An aspartate set in a loop between two prolines marks one end of the site examined here, on a bacterial type II toxin-antitoxin system toxin of the PemK/MazF family. The site continues across an acidic helix to a second loop.

Target sequence: MLQVRRGDIFNVNFGTRAGHEQEGLRPAIVVQSDFHCDLATLWVIPTSTRAHPDVDYHVPVTIQGQRALALIEQLTMIQRPRIKPENYLGHLTTEEMEEISDMMRIFGGLDPHYGLRF

The binder is a 94-residue helical minibinder that meets the target mainly through its third helix.

Starting sequence: GKEEFLALLEELEYQVLEGGGDFETSMNTLKEAKAEAKEMHKNGEISDDDYWLMMNNLRQMLRIIRRKFFWEGELSDEDREKLEEAAEELREAA

All complexes described here are modelled, and every binding outcome is a prediction drawn from them rather than a measurement.

Round 1 makes the change F23Y in binder helix 2, where Phe23 has no consistent contact with the target. If F23Y is applied, binding is predicted to go down. The variant cannot be placed reliably on the target, and the contacts do not explain the cost of the added hydroxyl.

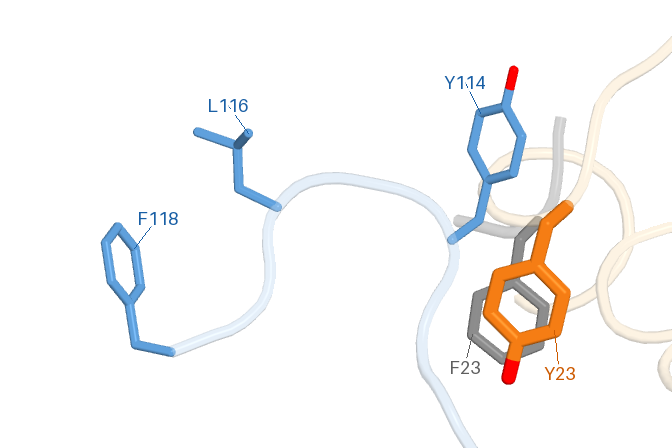
F23Y near target Tyr114, Leu116 and Phe118, with the old side chain gray, the new one orange and target residues blue. These views use one predicted model apiece and draw its polar contacts as dashes; the discussion ignores those that don't recur across predictions.

Round 2 tests W52Y+F70R in helix 3. Binder Trp52 rests against target Pro53, Pro60, Arg67 and Leu69, and binder Phe70 against target Asp111 and Pro112. The computed verdict is reduced binding. No dependable binding geometry emerges. Tyrosine may cover the nonpolar patch less fully than tryptophan, but either change could be responsible.

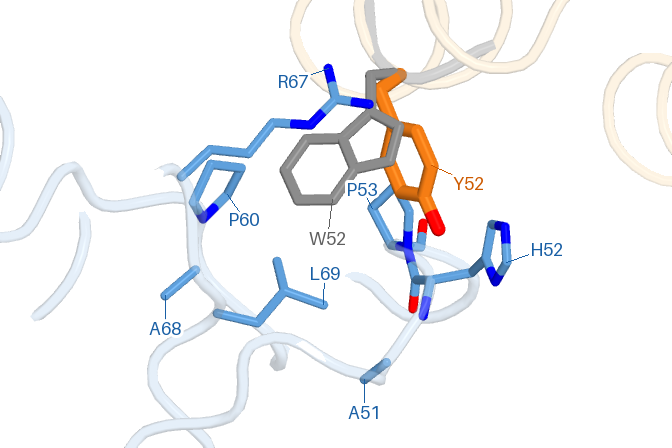
W52Y beside target Pro53, Pro60, Arg67 and Leu69.

Round 3, F23V+W71V, replaces binder Phe23, which lacks a steady partner, and Trp71, which lies on target Pro112. Judged against the running best, the variant's predicted hold is looser. Its placement is uncertain. Valine offers less surface than either ring and favors helices less, which could matter at either position.

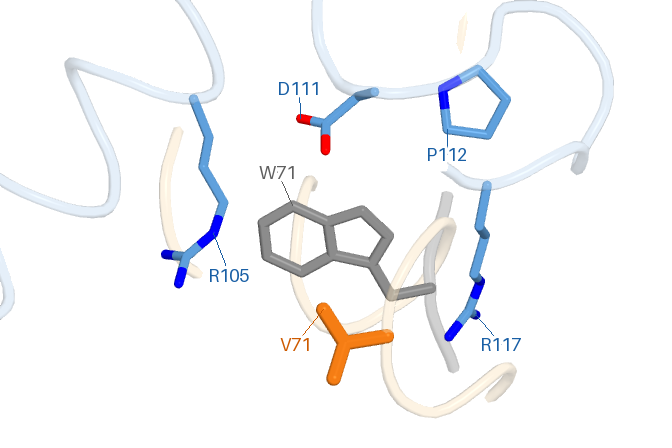
W71V with target Arg105, Asp111, Pro112 and Arg117.

Round 4, R59K+R66H, alters two arginines of helix 3. Binder Arg59 touches target Asp56, Pro60 and Met103 and forms a salt bridge with Glu99, while binder Arg66 touches target Ile106 and pairs with Asp111. Predicted binding goes up, and this variant becomes the running best. Lys59 hydrogen-bonds to the target backbone at Pro53, Val55 and His58, and His66 keeps the Ile106 contact. Lysine's compact ammonium group plausibly suits this cluster of loop carbonyls, although its contribution is not isolated.

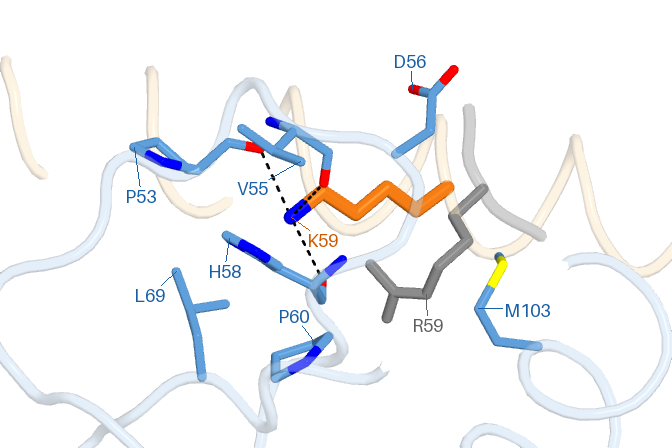
R59K with target Pro53, Val55, Asp56 and His58.

Round 5 introduces R63E. Binder Arg63, in helix 3, lies against target Glu99, Asp102 and Met103, with a salt bridge to Glu99. Modelled binding comes out far weaker than for the running best. No clear pose is found, probably because the new carboxylate is repelled by the acidic target helix.

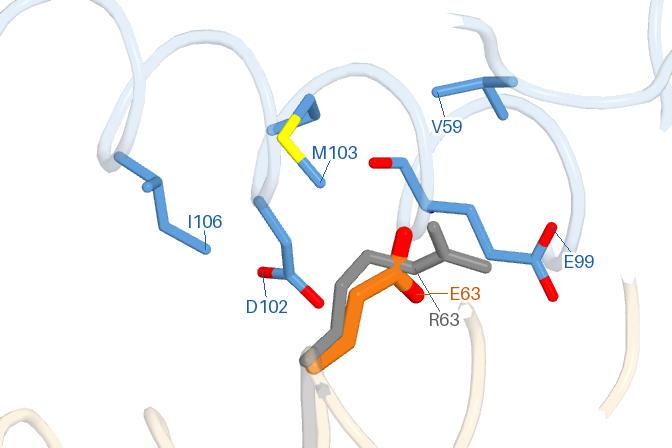
R63E with target Glu99, Asp102 and Met103.

Round 6 combines N56D+H66Y in helix 3, where binder Asn56 touches target Pro60 and binder His66 touches target Ile106. In this mutant, predicted binding is roughly preserved, and the running best stands. Both new residues keep those partners, suggesting some tolerance at these positions. Elsewhere, binder Lys34 gains a hydrogen bond to the backbone of target Asp54, perhaps offsetting the lost bridge between binder Arg63 and target Glu99.

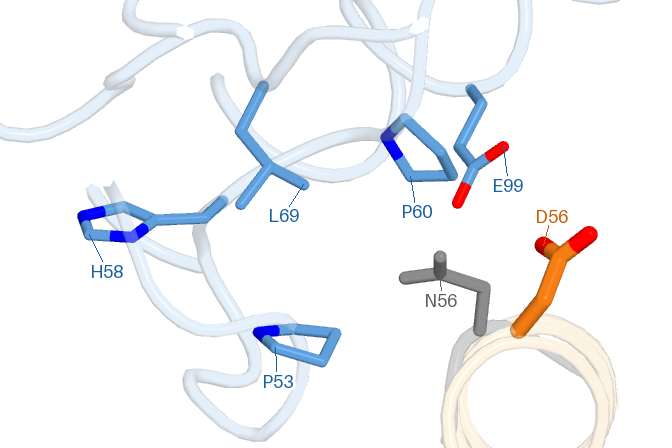
N56D near target His58, Pro60 and Glu99.

Round 7 tests M55H+F70W. Binder Met55, in helix 3, sits on target Pro53 and Asp54, and binder Phe70 now meets target Asp111, His113 and Arg117. If both changes are applied, binding is expected to fall sharply. The complex is too uncertain to assign contacts. A polar ring against the proline, excess bulk at position 70, or both may be at fault.

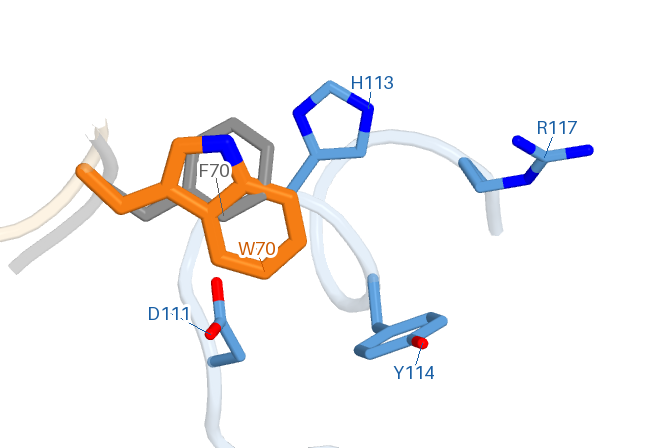
F70W with target Asp111, His113, Tyr114 and Arg117.

Round 8 makes W71F. Binder Trp71, late in helix 3, now covers target Asp102, Arg105, Ile106 and Asp111, hydrogen-bonding to the last. The predicted verdict is essentially unchanged binding, and tryptophan stays. Phe71 lacks the hydrogen bond but contacts target Arg105, Ile106, Asp111 and Pro112, so aromatic packing seems to be the main contribution here.

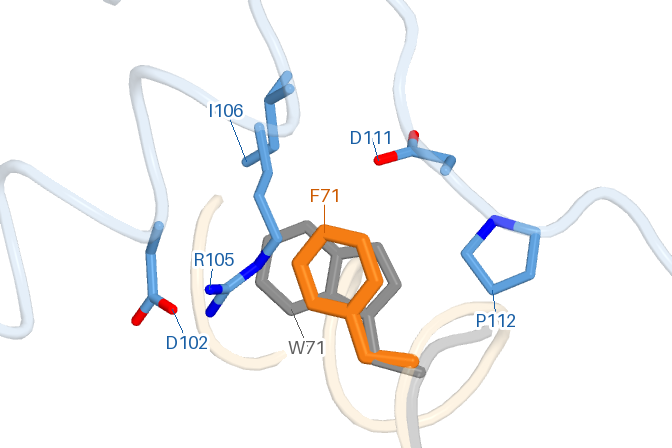
W71F with target Arg105, Ile106, Asp111 and Pro112.

Round 9 applies R67E+F70K. Binder Arg67, in helix 3, pairs with target Asp102, and binder Phe70 lies against target Asp111, His113 and Arg117. Compared with the running best, the variant's modelled hold is looser. Glu67 bridges to target Arg105 instead, while Lys70 touches target Pro112 and brings its positive charge close to that same arginine. This repulsion and the loss of binder Arg67 opposite an acidic surface may outweigh the new pair.

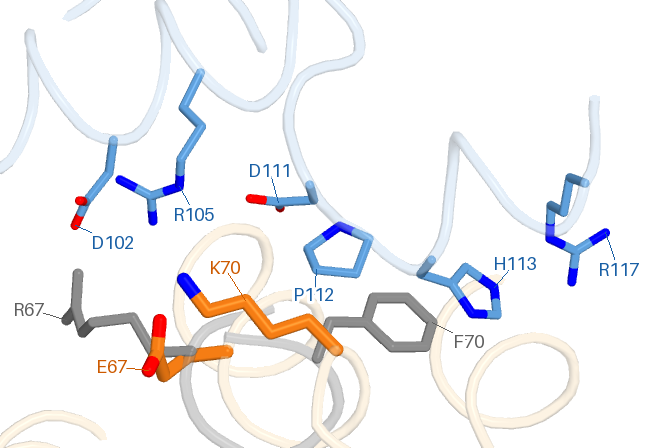
R67E+F70K with target Asp102, Arg105, Asp111 and Pro112.

Round 10 tests W52Y+H66A. Binder Trp52 spans target Pro53, Arg67, Ala68 and Leu69, and binder His66 meets target Ile106. Predicted binding drops steeply. The variant has no reliable placement, perhaps because both changes remove packing surface. Both variants carrying W52Y fare poorly, though neither tests it alone.

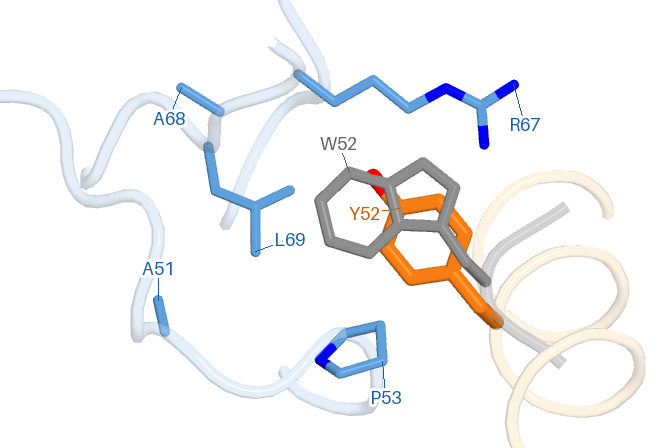
W52Y with target Pro53, Arg67, Ala68 and Leu69.

Round 11 makes R63K at the binder arginine facing target Glu99, Asp102 and Met103. Computed binding comes out weaker than for the running best. The pose is again unresolved. The loss is milder than with glutamate, suggesting that positive charge helps but that arginine's reach and broad guanidinium group also matter.

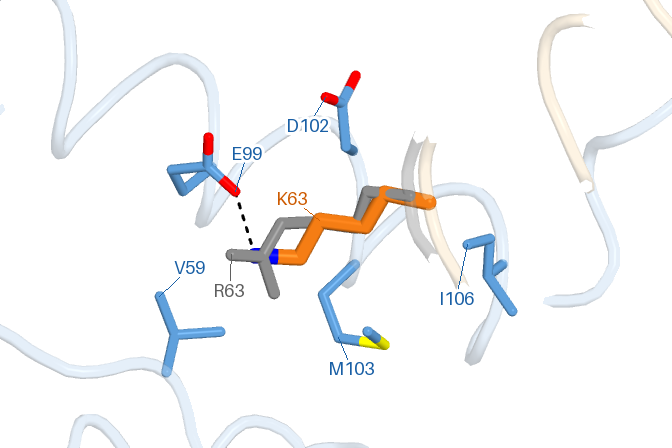
R63K with target Glu99, Asp102, Met103 and Ile106.

Round 12 introduces Q60H in helix 3, where binder Gln60 only grazes target Glu99. In this mutant, predicted binding is enhanced, and the change is carried forward. His60 is just as marginal a contact, while binder Arg63 shifts its salt bridge from target Glu99 to Asp102 and leaves Met103. These contacts do not clearly explain the gain.

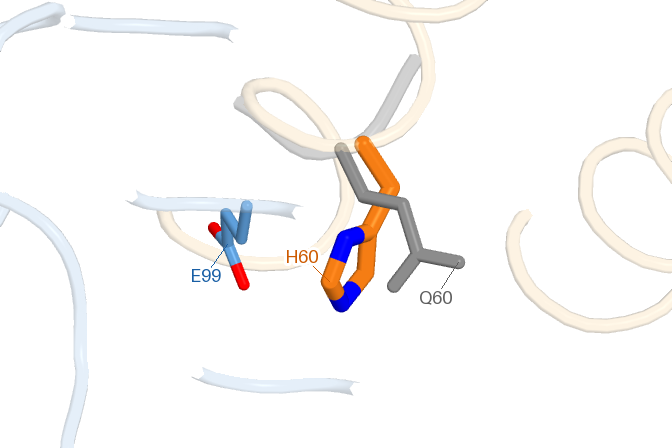
Q60H beside target Glu99.

Round 13 tests L30R in helix 2, where binder Leu30 makes no lasting contact with the target. If L30R is applied, binding is predicted to rise substantially, giving a new running best. Arg30 forms a salt bridge with target Asp56, and binder Lys34 and Tyr51 gain packing against target Asp54. The long cationic side chain probably reaches an acidic loop that leucine cannot engage.

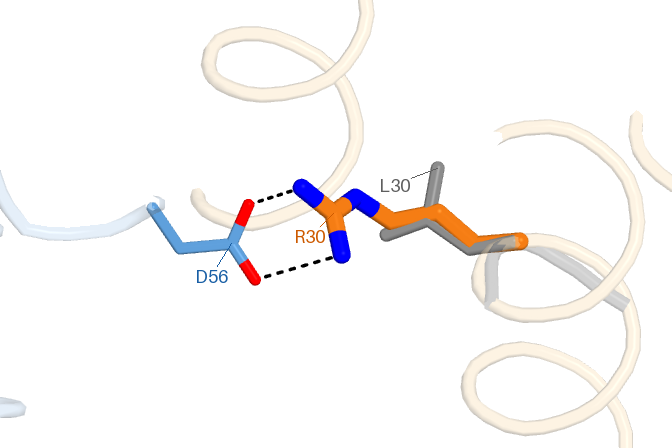
L30R beside target Asp56.

Round 14 combines F23W+N56M. Binder Phe23 now brushes target Tyr114, and binder Asn56 touches target Pro60. The computed verdict is greatly reduced binding. Trp23 finds no stable partner and Met56 stays on Pro60, while binder Lys59 trades its packing against target Asp56 for Pro60 and binder Phe70 loses target Tyr114. Added bulk at either position may disturb the fit, but the contacts do not account for so large a loss.

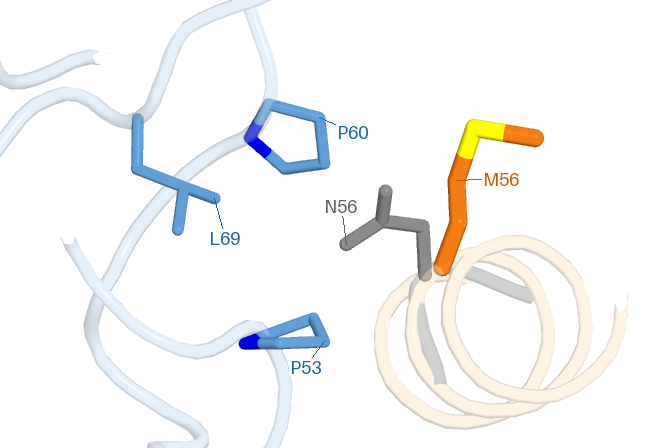
N56M with target Pro53, Pro60 and Leu69.

Round 15 makes L12V in helix 1, where binder Leu12 lies outside the interface. Against the running best, the predicted hold is neither appreciably firmer nor looser, and leucine is retained. Val12 also stays clear of the target, which likely explains the indifference.

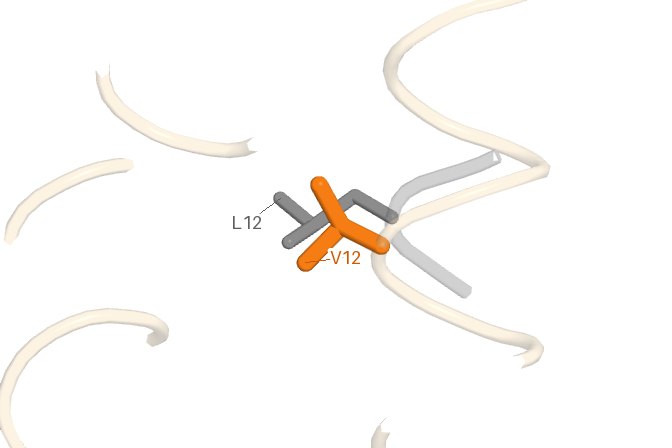
L12V, with no target residue near enough to be drawn.

Round 16 applies N56T+F70N. Binder Asn56 rests on target Pro60, and binder Phe70 on target Asp111, His113 and Tyr114. Predicted binding goes up, and both changes are kept. Thr56 retains the proline contact, while Asn70 hydrogen-bonds to Asp111 and still touches Tyr114. Binder His66 also gains a hydrogen bond to target Asp111, and binder Lys59 gains contact with target Pro60. A small neutral donor may suit the aspartate better than a phenyl ring does, though the two changes cannot be separated.

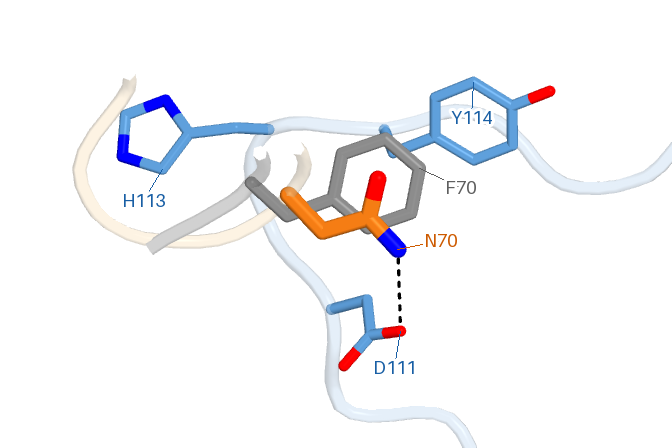
F70N with target Asp111, His113 and Tyr114.

The best design overall is that of round 16, L30R+N56T+R59K+Q60H+R66H+F70N. It is predicted to bind far better than the starting design, and its interface is modelled with confidence.

Final sequence: GKEEFLALLEELEYQVLEGGGDFETSMNTRKEAKAEAKEMHKNGEISDDDYWLMMTNLKHMLRIIHRKFNWEGELSDEDREKLEEAAEELREAA

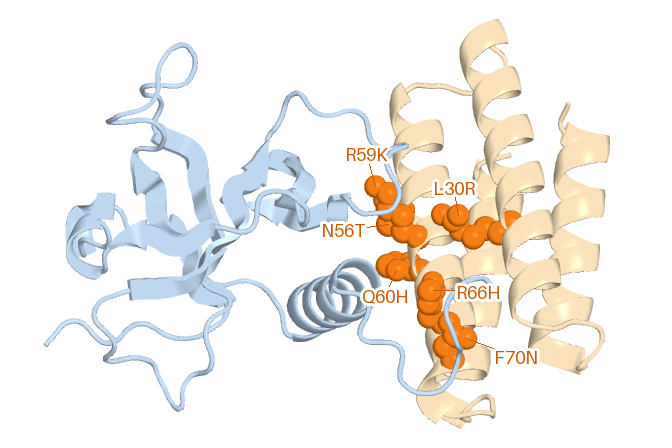
The whole final complex, with the target pale blue, the binder pale orange and side chains that differ from the start as orange spheres.

For this target, the predictions favor positive charge opposite two acidic regions. Binder Arg30, Lys34 and Lys38 engage the loop bearing target Asp54 and Asp56, and binder Lys59 bonds to its backbone. Binder Arg63 and Arg67, supported by His60 and Lys82, face target Glu98, Glu99 and Asp102. Single changes directly support Arg30, His60 and Arg63, whereas the other assignments rest on paired changes or contacts alone.

The favored design also covers the patch around target Pro53 and Pro60 with binder Tyr51, Trp52, Met55 and a compact Thr56. Around target Asp111, it places the hydrogen-bonding His66 and Asn70 and an aromatic ring at binder position 71, where tryptophan and phenylalanine perform alike. The predictions argue against replacing binder Phe23 or Arg63, above all with an acid at 63. Less certainly, they also disfavor smaller side chains at binder positions 52 and 66, histidine at 55, methionine at 56, valine at 71, and tryptophan or a positive charge at 70.